# Reading the interface between a minibinder and an OmpH family protein

The target was an OmpH family outer membrane protein from Acidobacteriota.

Target sequence: MKEGILNVLRGALAAAAIWAVAAPAPAAAQGTGKMAVIDVRRLVTDSVAGKDALARLRKLQEDKIAEAKAKQEEIEQLRKRLNDGRLSLADDKIAELEKQLEERVTAFRRFQEDAEKDFNKTQEQTFADIERRMAPVIEKAGREGGYTLIFNKFQSGLVYADEAVDITNQIVERFNAAAAETAAAQPAAKPN

Starting binder sequence: SDMNDEERIRLALRLYIEAINAYFGTANYIENGGASSPEEYEAAEEALEELKELIDELFEMIES

The two are predicted to dock like this:
């Protein structure tokens, strides 16, 4: 099955291979230069855009949990009606309520599975979007500050970094300024 | 030495997300008949309430 896809691509010969052999220009500077580290997770918790994203995730979490509690209460009311009415309701009424209960329990399972997927997907996309928006801010700060390398503190395997090389606060300030310019140009749209 | 404020908030964010996922899993366990006894059912309901409180506390820590 994978070979069928590769056969479809056989008409796209060789043009991509030219990129691999392009001669690089010699590097003009070979020194170690100035290094910094950033705490990318602090850009989520400390930035305006990150706080807005966390507020949206909180709203989603609150809405999903509230809906779950409401559905659980409906299920518990049905269970109580069955228990309290077992001796007083007709057999066909008992069967009807039992069917309604089973349907609501099944729907609740699907709801909770979907809620978990929606939350996890939303939080992953939200953090990825903030990281993507940070890239040009970090690049500009690196060029303007004369940095040759900037490391992400938690994804680079760093064991030690002097606090003096941590520029997270500067990046947060730059990120907030860039976000304010974008918000002024495109007013925030609410969902629905 | 003690964990500083930035490290505490970072941990709280991770735990907030994990607690929410645990909440959803516990809710499914409760309503889809995972508990085999009334005692297990009651313990799961109590765990669900404790998870809700933890979620709220963790978010307050993130925002503080």
């Amino acid at each position: 099955m994978k070979e069928g896809i590769l056969n479809v691509l056989r008409g796209a010969l060789a043009a991509a291979a030219i990129w691999a052999v392009a001669a690089p220009a010699p590097a003009a500077a070979q020194g170690t230069g100035k290094m910094a580290v950033i705490d990318v997770r602090r850009l989520v918790t400390d930035s305006v855009a990150g706080k807005d994203a966390l507020a949206r995730l909180r709203k989603l979490q609150e809405d999903k949990i509230a809906e779950a509690k409401a559905k659980q209460e409906e299920i518990e009311q049905l269970r109580k009606r069955l228990n309290d009415g077992r001796l007083s309701l007709a057999d066909d009424k008992i069967a009807e309520l039992e069917k309604q209960l089973e349907e609501r329990v099944t729907a609740f399972r699907r709801f909770q599975e979907d809620a978990e997927k929606d939350f996890n997907k939303t939080q992953e996309q939200t953090f990825a979007d903030i990281e993507r928006r940070m890239a040009p801010v970090i690049e500009k700060a690196g060029r303007e500050g004369g940095y040759t390398l900037i490391f992400n503190k938690f994804q680079s395997g760093l064991v030690y970094a002097d606090e003096a090389v941590d520029i997270t606060n500067q990046i947060v300030e730059r990120f907030n300024a860039a976000a304010a310019e974008t918000a002024a140009a495109q007013p925030a749209a609410k969902p629905n | 030495s003690d964990m500083n404020d930035e490290e505490r908030i970072r941990l709280a964010l991770r735990l907030y997300i994990e607690a929410i996922n645990a909440y959803f899993g516990t809710a499914n366990y409760i309503e889809n008949g995972g508990a085999s006894s009334p005692e297990e059912y009651e313990a799961a309901e109590e765990a669900l309430e404790e998870l809700k409180e933890l979620i709220d506390e963790l978010f307050e820590m993130i925002e503080s």

All structures and effects on binding described here were computed rather than measured.

## Along the binder's first helix

Trial 1 introduced I20A/D56N, and what the pair produced was much weaker predicted binding than the starting design. The binder's Ile20, in helix 1, had rested against the target's Gln61 and Phe119, while its Asp56, in helix 2, had formed a salt bridge with the target's Arg58. Alanine removed most of a hydrophobic side chain and asparagine removed a charge, so either could have been responsible. The variant could not be placed reliably on the target, and the starting design remained the current lead.

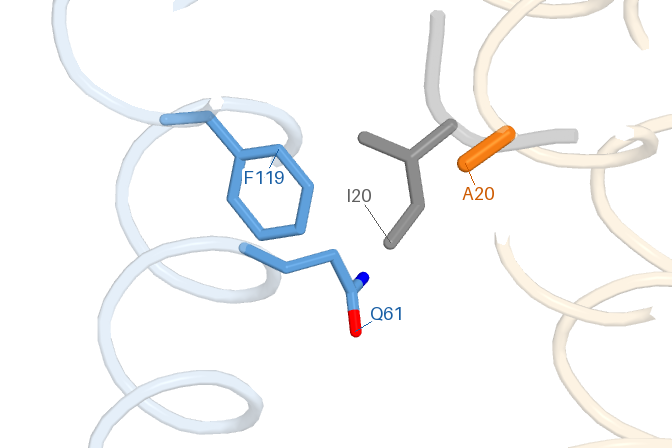
I20A is overlaid on the earlier pose beside the target's Gln61 and Phe119, with the old side chain gray, the new one orange and target residues blue. Only one of the repeated predictions is pictured each time, with dashes for its possible hydrogen bonds; a bond that most other predictions lack is treated as absent in the text.

Given A27L, the variant in trial 2 was expected to fall far short of the current lead. The binder's Ala27 had sat against the target's Phe108. No dependable model of the new complex emerged, but a plausible reading was that a space suited to a methyl group could not take leucine, however well its chemistry matched an aromatic ring.

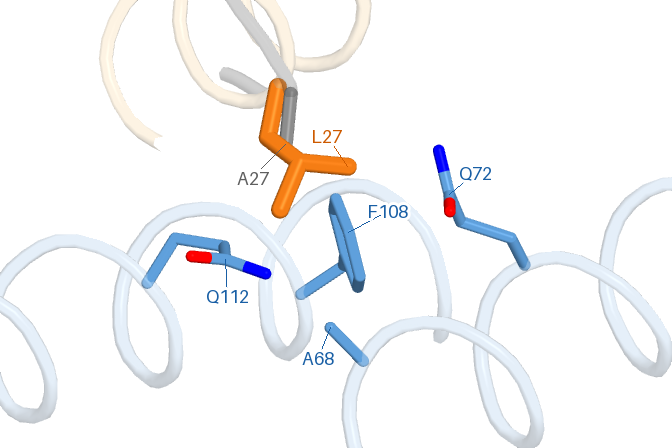
A27L is overlaid on the earlier pose among the target's Ala68, Gln72, Phe108 and Gln112.

In trial 3, F24R/N28S strongly disfavored binding in the prediction. The binder's Phe24 had lain against the target's Lys64, Gln112, Ala115 and Glu116, and the binder's Asn28, one turn along, had also touched Gln112. Long polar side chains have carbon stems on which a ring can rest, and a flexible, charged arginine may have been a poor substitute on that surface. Serine also shortened the reach of position 28, and with the variant's placement uncertain, neither mutation could be singled out.

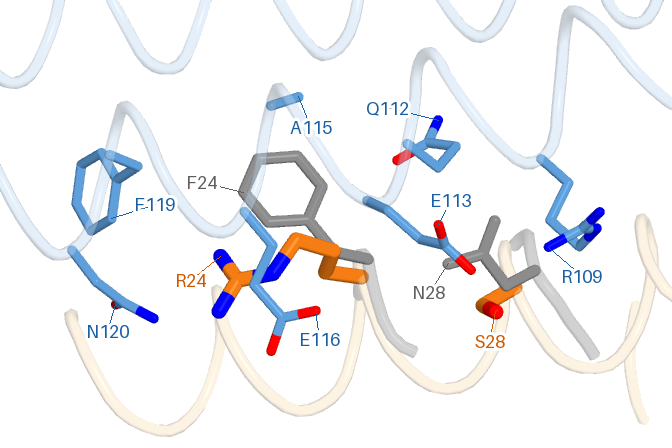
F24R/N28S is overlaid on the earlier pose near target residues including Gln112, Ala115 and Glu116.

What I17N/Y23R produced in trial 4 was a large drop in predicted binding. The binder's Ile17 had contacted the target's Phe119 and Gln123, and its Tyr23 had covered the target's Ile65. Both mutations put strongly polar groups where the partner was hydrophobic, and burying such groups costs them their hydrogen bonds to water. This was a possible explanation at either position, though no trustworthy bound structure was available to check it.

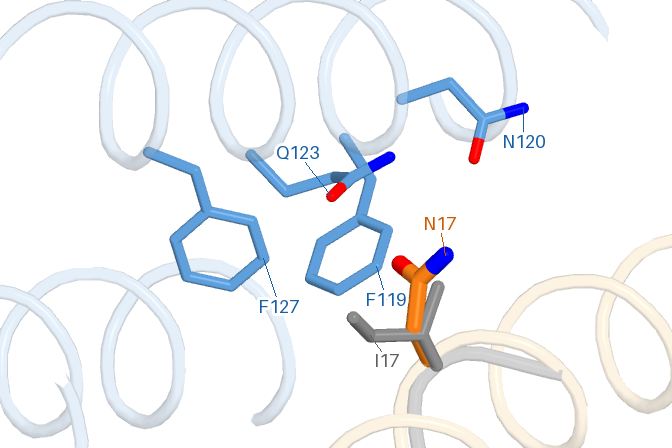
I17N is overlaid on the earlier pose with the target's Phe119, Asn120, Gln123 and Phe127.

With N32L/L48M, the variant in trial 5 was expected to trail the current lead by a wide margin. The binder's Asn32, at the end of helix 1, had leaned on the target's Arg109 and hydrogen-bonded to it, whereas its Leu48, in helix 2, had only grazed the target's Gln72. A leucine side chain could not keep that hydrogen bond. Its bulk or the new methionine might equally have mattered, and the predicted complex was too uncertain to decide.

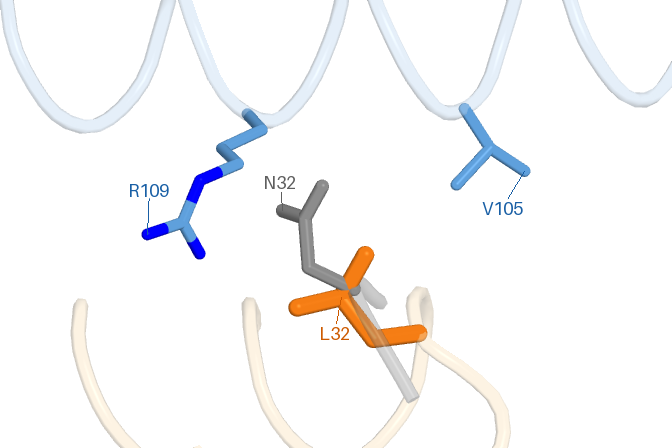
N32L is shown with the target's Val105 and Arg109.

## Polar side chains on both helices

In trial 6, Y16E was predicted to disfavor binding heavily. The binder's Tyr16, in helix 1, had made a hydrogen bond to the target's Gln61. Glutamate can accept hydrogen bonds too, but it is shorter, charged and without a ring. The variant found no convincing position on the target, suggesting that tyrosine's shape and reach mattered as well as its polar tip.

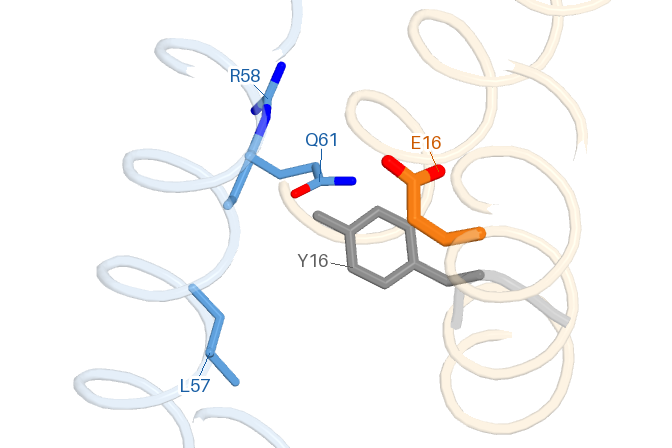
Y16E is shown with the target's Leu57, Arg58 and Gln61.

What D56E yielded in trial 7 was weaker predicted binding. The binder's Asp56 had paired with the target's Arg58, but Glu56, with the same charge and one more methylene, kept no stable contact. The binder also shifted, so that its Ile17 left the target's Gln123, its Phe24 left Glu116, and its Asn32 lost the hydrogen bond to Arg109. The salt bridge apparently depended on side-chain length, and even this conservative mutation came with changes far across the interface.

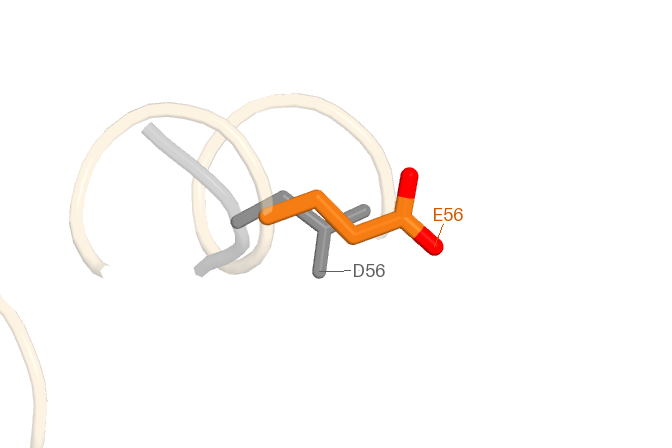
D56E is shown with the old binder overlaid on the new pose and no target residue near enough to draw.

Given N21A, the variant in trial 8 was expected to bind far less well than the current lead. The binder's Asn21, in helix 1, had hydrogen-bonded to the target's Asn120. Alanine generally suits a helix better than asparagine, but it has no side-chain amide to offer a partner. The loss of that group may have been why no well-defined complex was predicted.

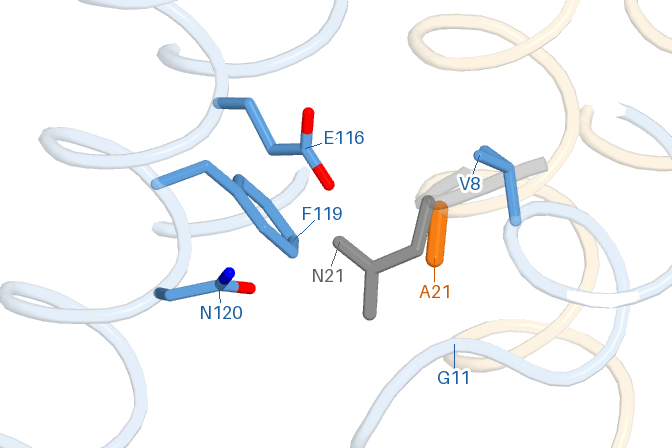
N21A is shown with target residues including Glu116, Phe119 and Asn120.

In trial 9, N28M worked strongly against modelled binding. The binder's Asn28 had nestled against the target's Gln112, and the methionine variant had no clear binding arrangement. A longer, nonpolar side chain probably fitted poorly where a compact amide had met a polar neighbour. Unlike trial 3, this trial showed that position 28 was sensitive on its own.

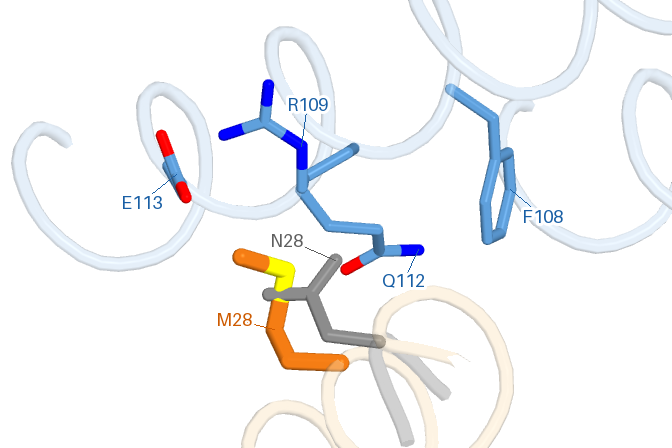
N28M is overlaid on the earlier pose beside the target's Phe108, Arg109, Gln112 and Glu113.

## The two ends of the interface

What I9E/E31D produced in trial 10 was much poorer computed binding. Early in helix 1, the binder's Ile9 had touched the target's Thr45. At the other end, the binder's Glu31 had lain against the target's Gln72 and Phe108, with a hydrogen bond to Gln72 and a salt bridge to Arg79, though close to the like-charged Glu76. Aspartate may have been too short for this network, or the new charge at position 9 may have been unwelcome. The variant gave no reliable structure to separate these possibilities.

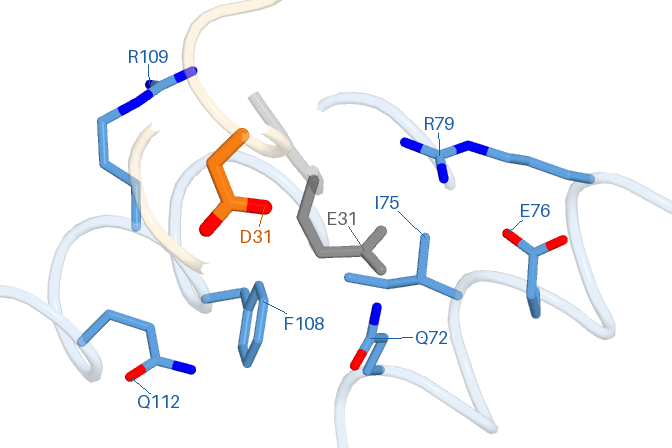
E31D is shown with target residues including Gln72, Glu76, Arg79 and Phe108.

Given I9S/Y41R, the variant in trial 11 was expected to surpass the current lead in binding the target. In helix 2, the binder's Tyr41 had hydrogen-bonded to the target's Glu76, and the new arginine formed a salt bridge with that residue, despite lying near the target's positive Arg79. Meanwhile, the binder's Ser9 gave up the contact with the target's Thr45. The charge pair seemed the likelier source of the gain, although neither mutation was tried alone. Both were carried forward in the new current lead.

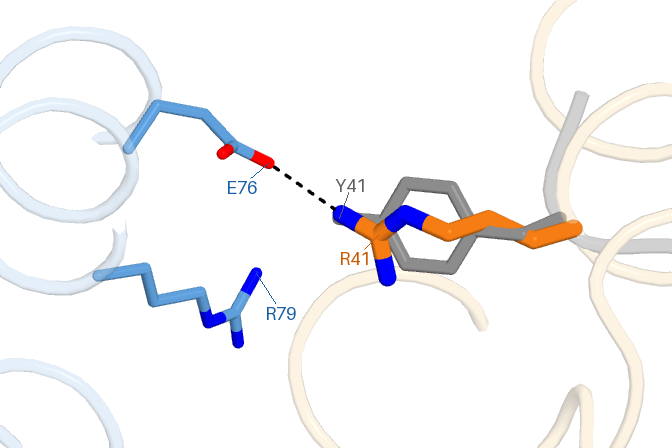
Y41R is shown with the target's Glu76 and Arg79.

## Around the target's Gln61 and Phe108

In trial 12, Y16R sharply disfavored predicted binding. In the current lead, the binder's Tyr16 both rested on the target's Gln61 and hydrogen-bonded to it. Arginine offered length and hydrogen-bond donors, yet the variant could not be positioned with any certainty. Since glutamate had also fared badly here, loss of the tyrosine was a simpler explanation than the sign of the charge.

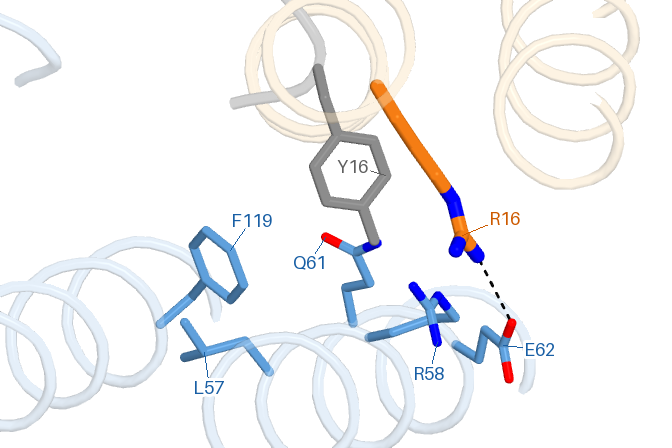
Y16R is shown with the target's Leu57, Arg58, Gln61, Glu62 and Phe119.

What M3L/Y16R gave in trial 13 was far weaker predicted binding than the current lead. The binder's Met3, in the loop before helix 1, had made no lasting contact with the target, while its Tyr16 was again taken away from the target's Gln61. The complex was once more poorly defined. Y16R alone had been enough for such a loss, and M3L did not rescue it.

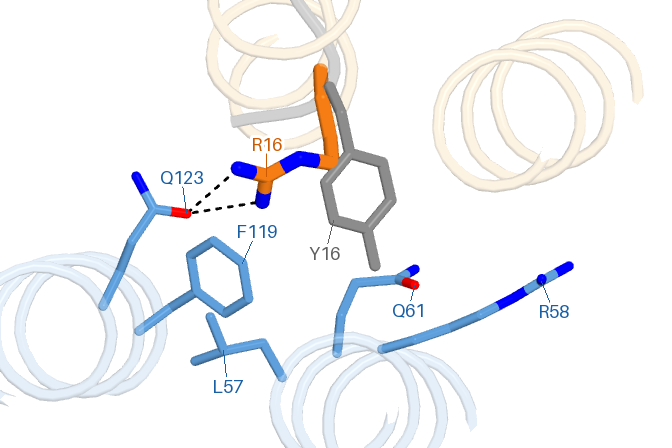
Y16R is shown with the target's Leu57, Arg58, Gln61, Phe119 and Gln123.

With E31V/N32S, the variant in trial 14 was expected to bind better than the current lead. The binder's Val31 lost glutamate's hydrogen bond to the target's Gln72 and its salt bridge to Arg79. However, it stayed against Gln72 and Phe108, kept a backbone hydrogen bond to Arg79, and added the target's Ile75 and Val105. The binder's Ser32 let go of the target's Arg109 and only brushed Arg79 and Val105, while the binder's Phe24 gained contact with the target's Phe111.

Hydrophobic packing seemingly outweighed the lost polar bonds, which must compete with water, though the two mutations were not tested separately. The result also showed that the bonds at issue in trials 5 and 10 were dispensable, at least in this setting. This variant became the current lead.

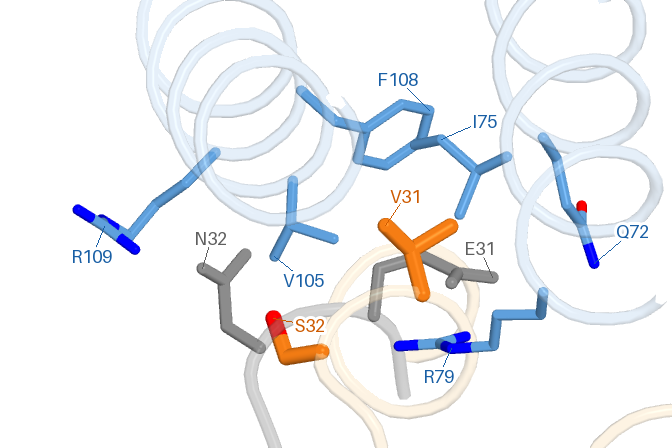
E31V/N32S is shown with the target's Gln72, Ile75, Arg79, Val105, Phe108 and Arg109.

## Helix 2 and the start of helix 1

In trial 15, E45H/I55W was computed to disfavor binding severely. Both binder positions lay in helix 2, where Glu45 had held no consistent contact and Ile55 had sat against the target's Gln61. The binder's Tyr16 and Ile20 also gathered around that glutamine, so tryptophan may have overcrowded the spot. Without a credible model of the complex, an effect of the histidine could not be excluded, and neither mutation was kept.

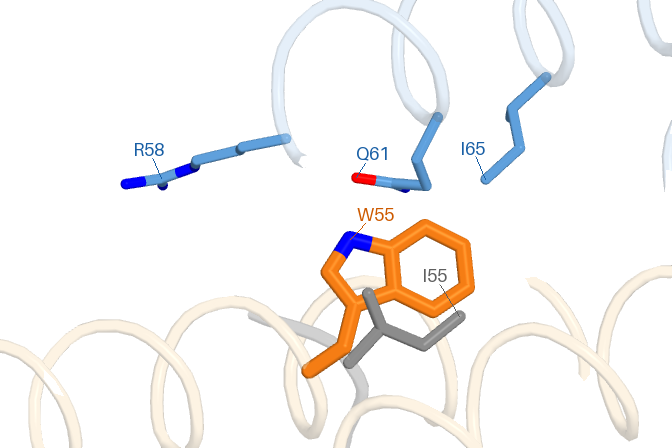
I55W is shown with the target's Arg58, Gln61 and Ile65.

What S9F produced in trial 16 was tighter predicted binding. The binder's Ser9 had lacked a regular partner, whereas Phe9 lay against the target's Arg41, Val44 and Thr45. The ring probably helped by covering nonpolar surface that serine could not reach, including the carbon stem of the arginine.

Nearby contacts rearranged as well. The binder's Asn4 and Asp5 settled against the target's Phe154, and Asp5 replaced the binder's Glu6 near the target's like-charged Asp39. The binder's Glu6 and Arg10 came off the target's Arg42 and Arg41, respectively. S9F was carried forward.

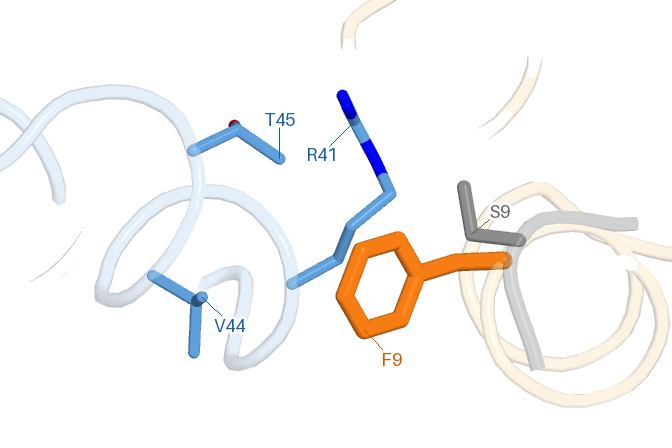
S9F is shown beside the target's Arg41, Val44 and Thr45, with the old binder overlaid on the new pose.

## The whole interface

The best design overall came from trial 16. It differed from the start by I9F/E31V/N32S/Y41R and was predicted to bind far better, with a confidently modelled interface.

Final binder sequence: SDMNDEERFRLALRLYIEAINAYFGTANYIVSGGASSPEEREAAEEALEELKELIDELFEMIES

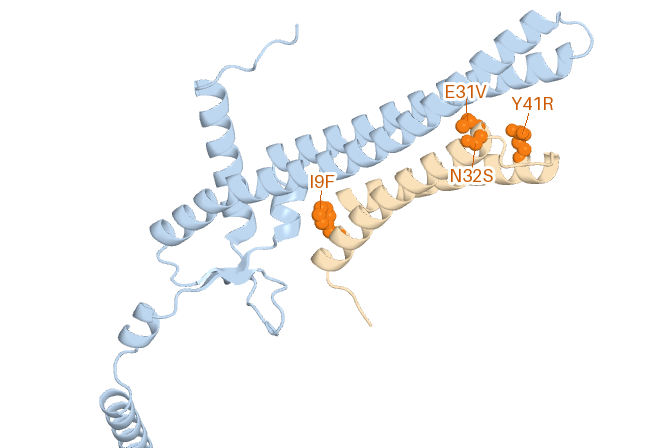
The final complex is shown with the target pale blue, the binder pale orange and the side chains changed by I9F/E31V/N32S/Y41R as orange spheres.

The predictions favored a binder with a long, largely hydrophobic face on helix 1. Its Phe9 covered the target's Val44 and Thr45, its Leu13 and Ile20 met the target's Phe127 and Phe119, and its Tyr23 and Phe24 lay on the surface around the target's Ile65. Farther along, a small Ala27 and a branched Val31 fitted against the target's Phe108. From helix 2, the binder's Ile55 met the target's Gln61, and its Phe59 met Leu54 and Arg58.

Among the binder's polar residues, the predictions favored tyrosine at 16 for the target's Gln61, compact amides at 21 and 28, and the short acid Asp56 for the target's Arg58. Arginine at binder position 41, facing the target's Glu76, was also favored, although it improved the design only as one of a pair, as did Val31.

The clearest things to avoid were a charged replacement for Tyr16, extra bulk at 27, alanine at 21, methionine at 28 and a longer acid at 56. Paired mutations cautioned less firmly against trimming Ile20, enlarging Ile55 or putting strongly polar groups at 17, 23 and 24. Added hydrophobic size was predicted to help at position 9, where target surface lay uncovered, and to hurt at 27 and 28, where smaller side chains already met the target.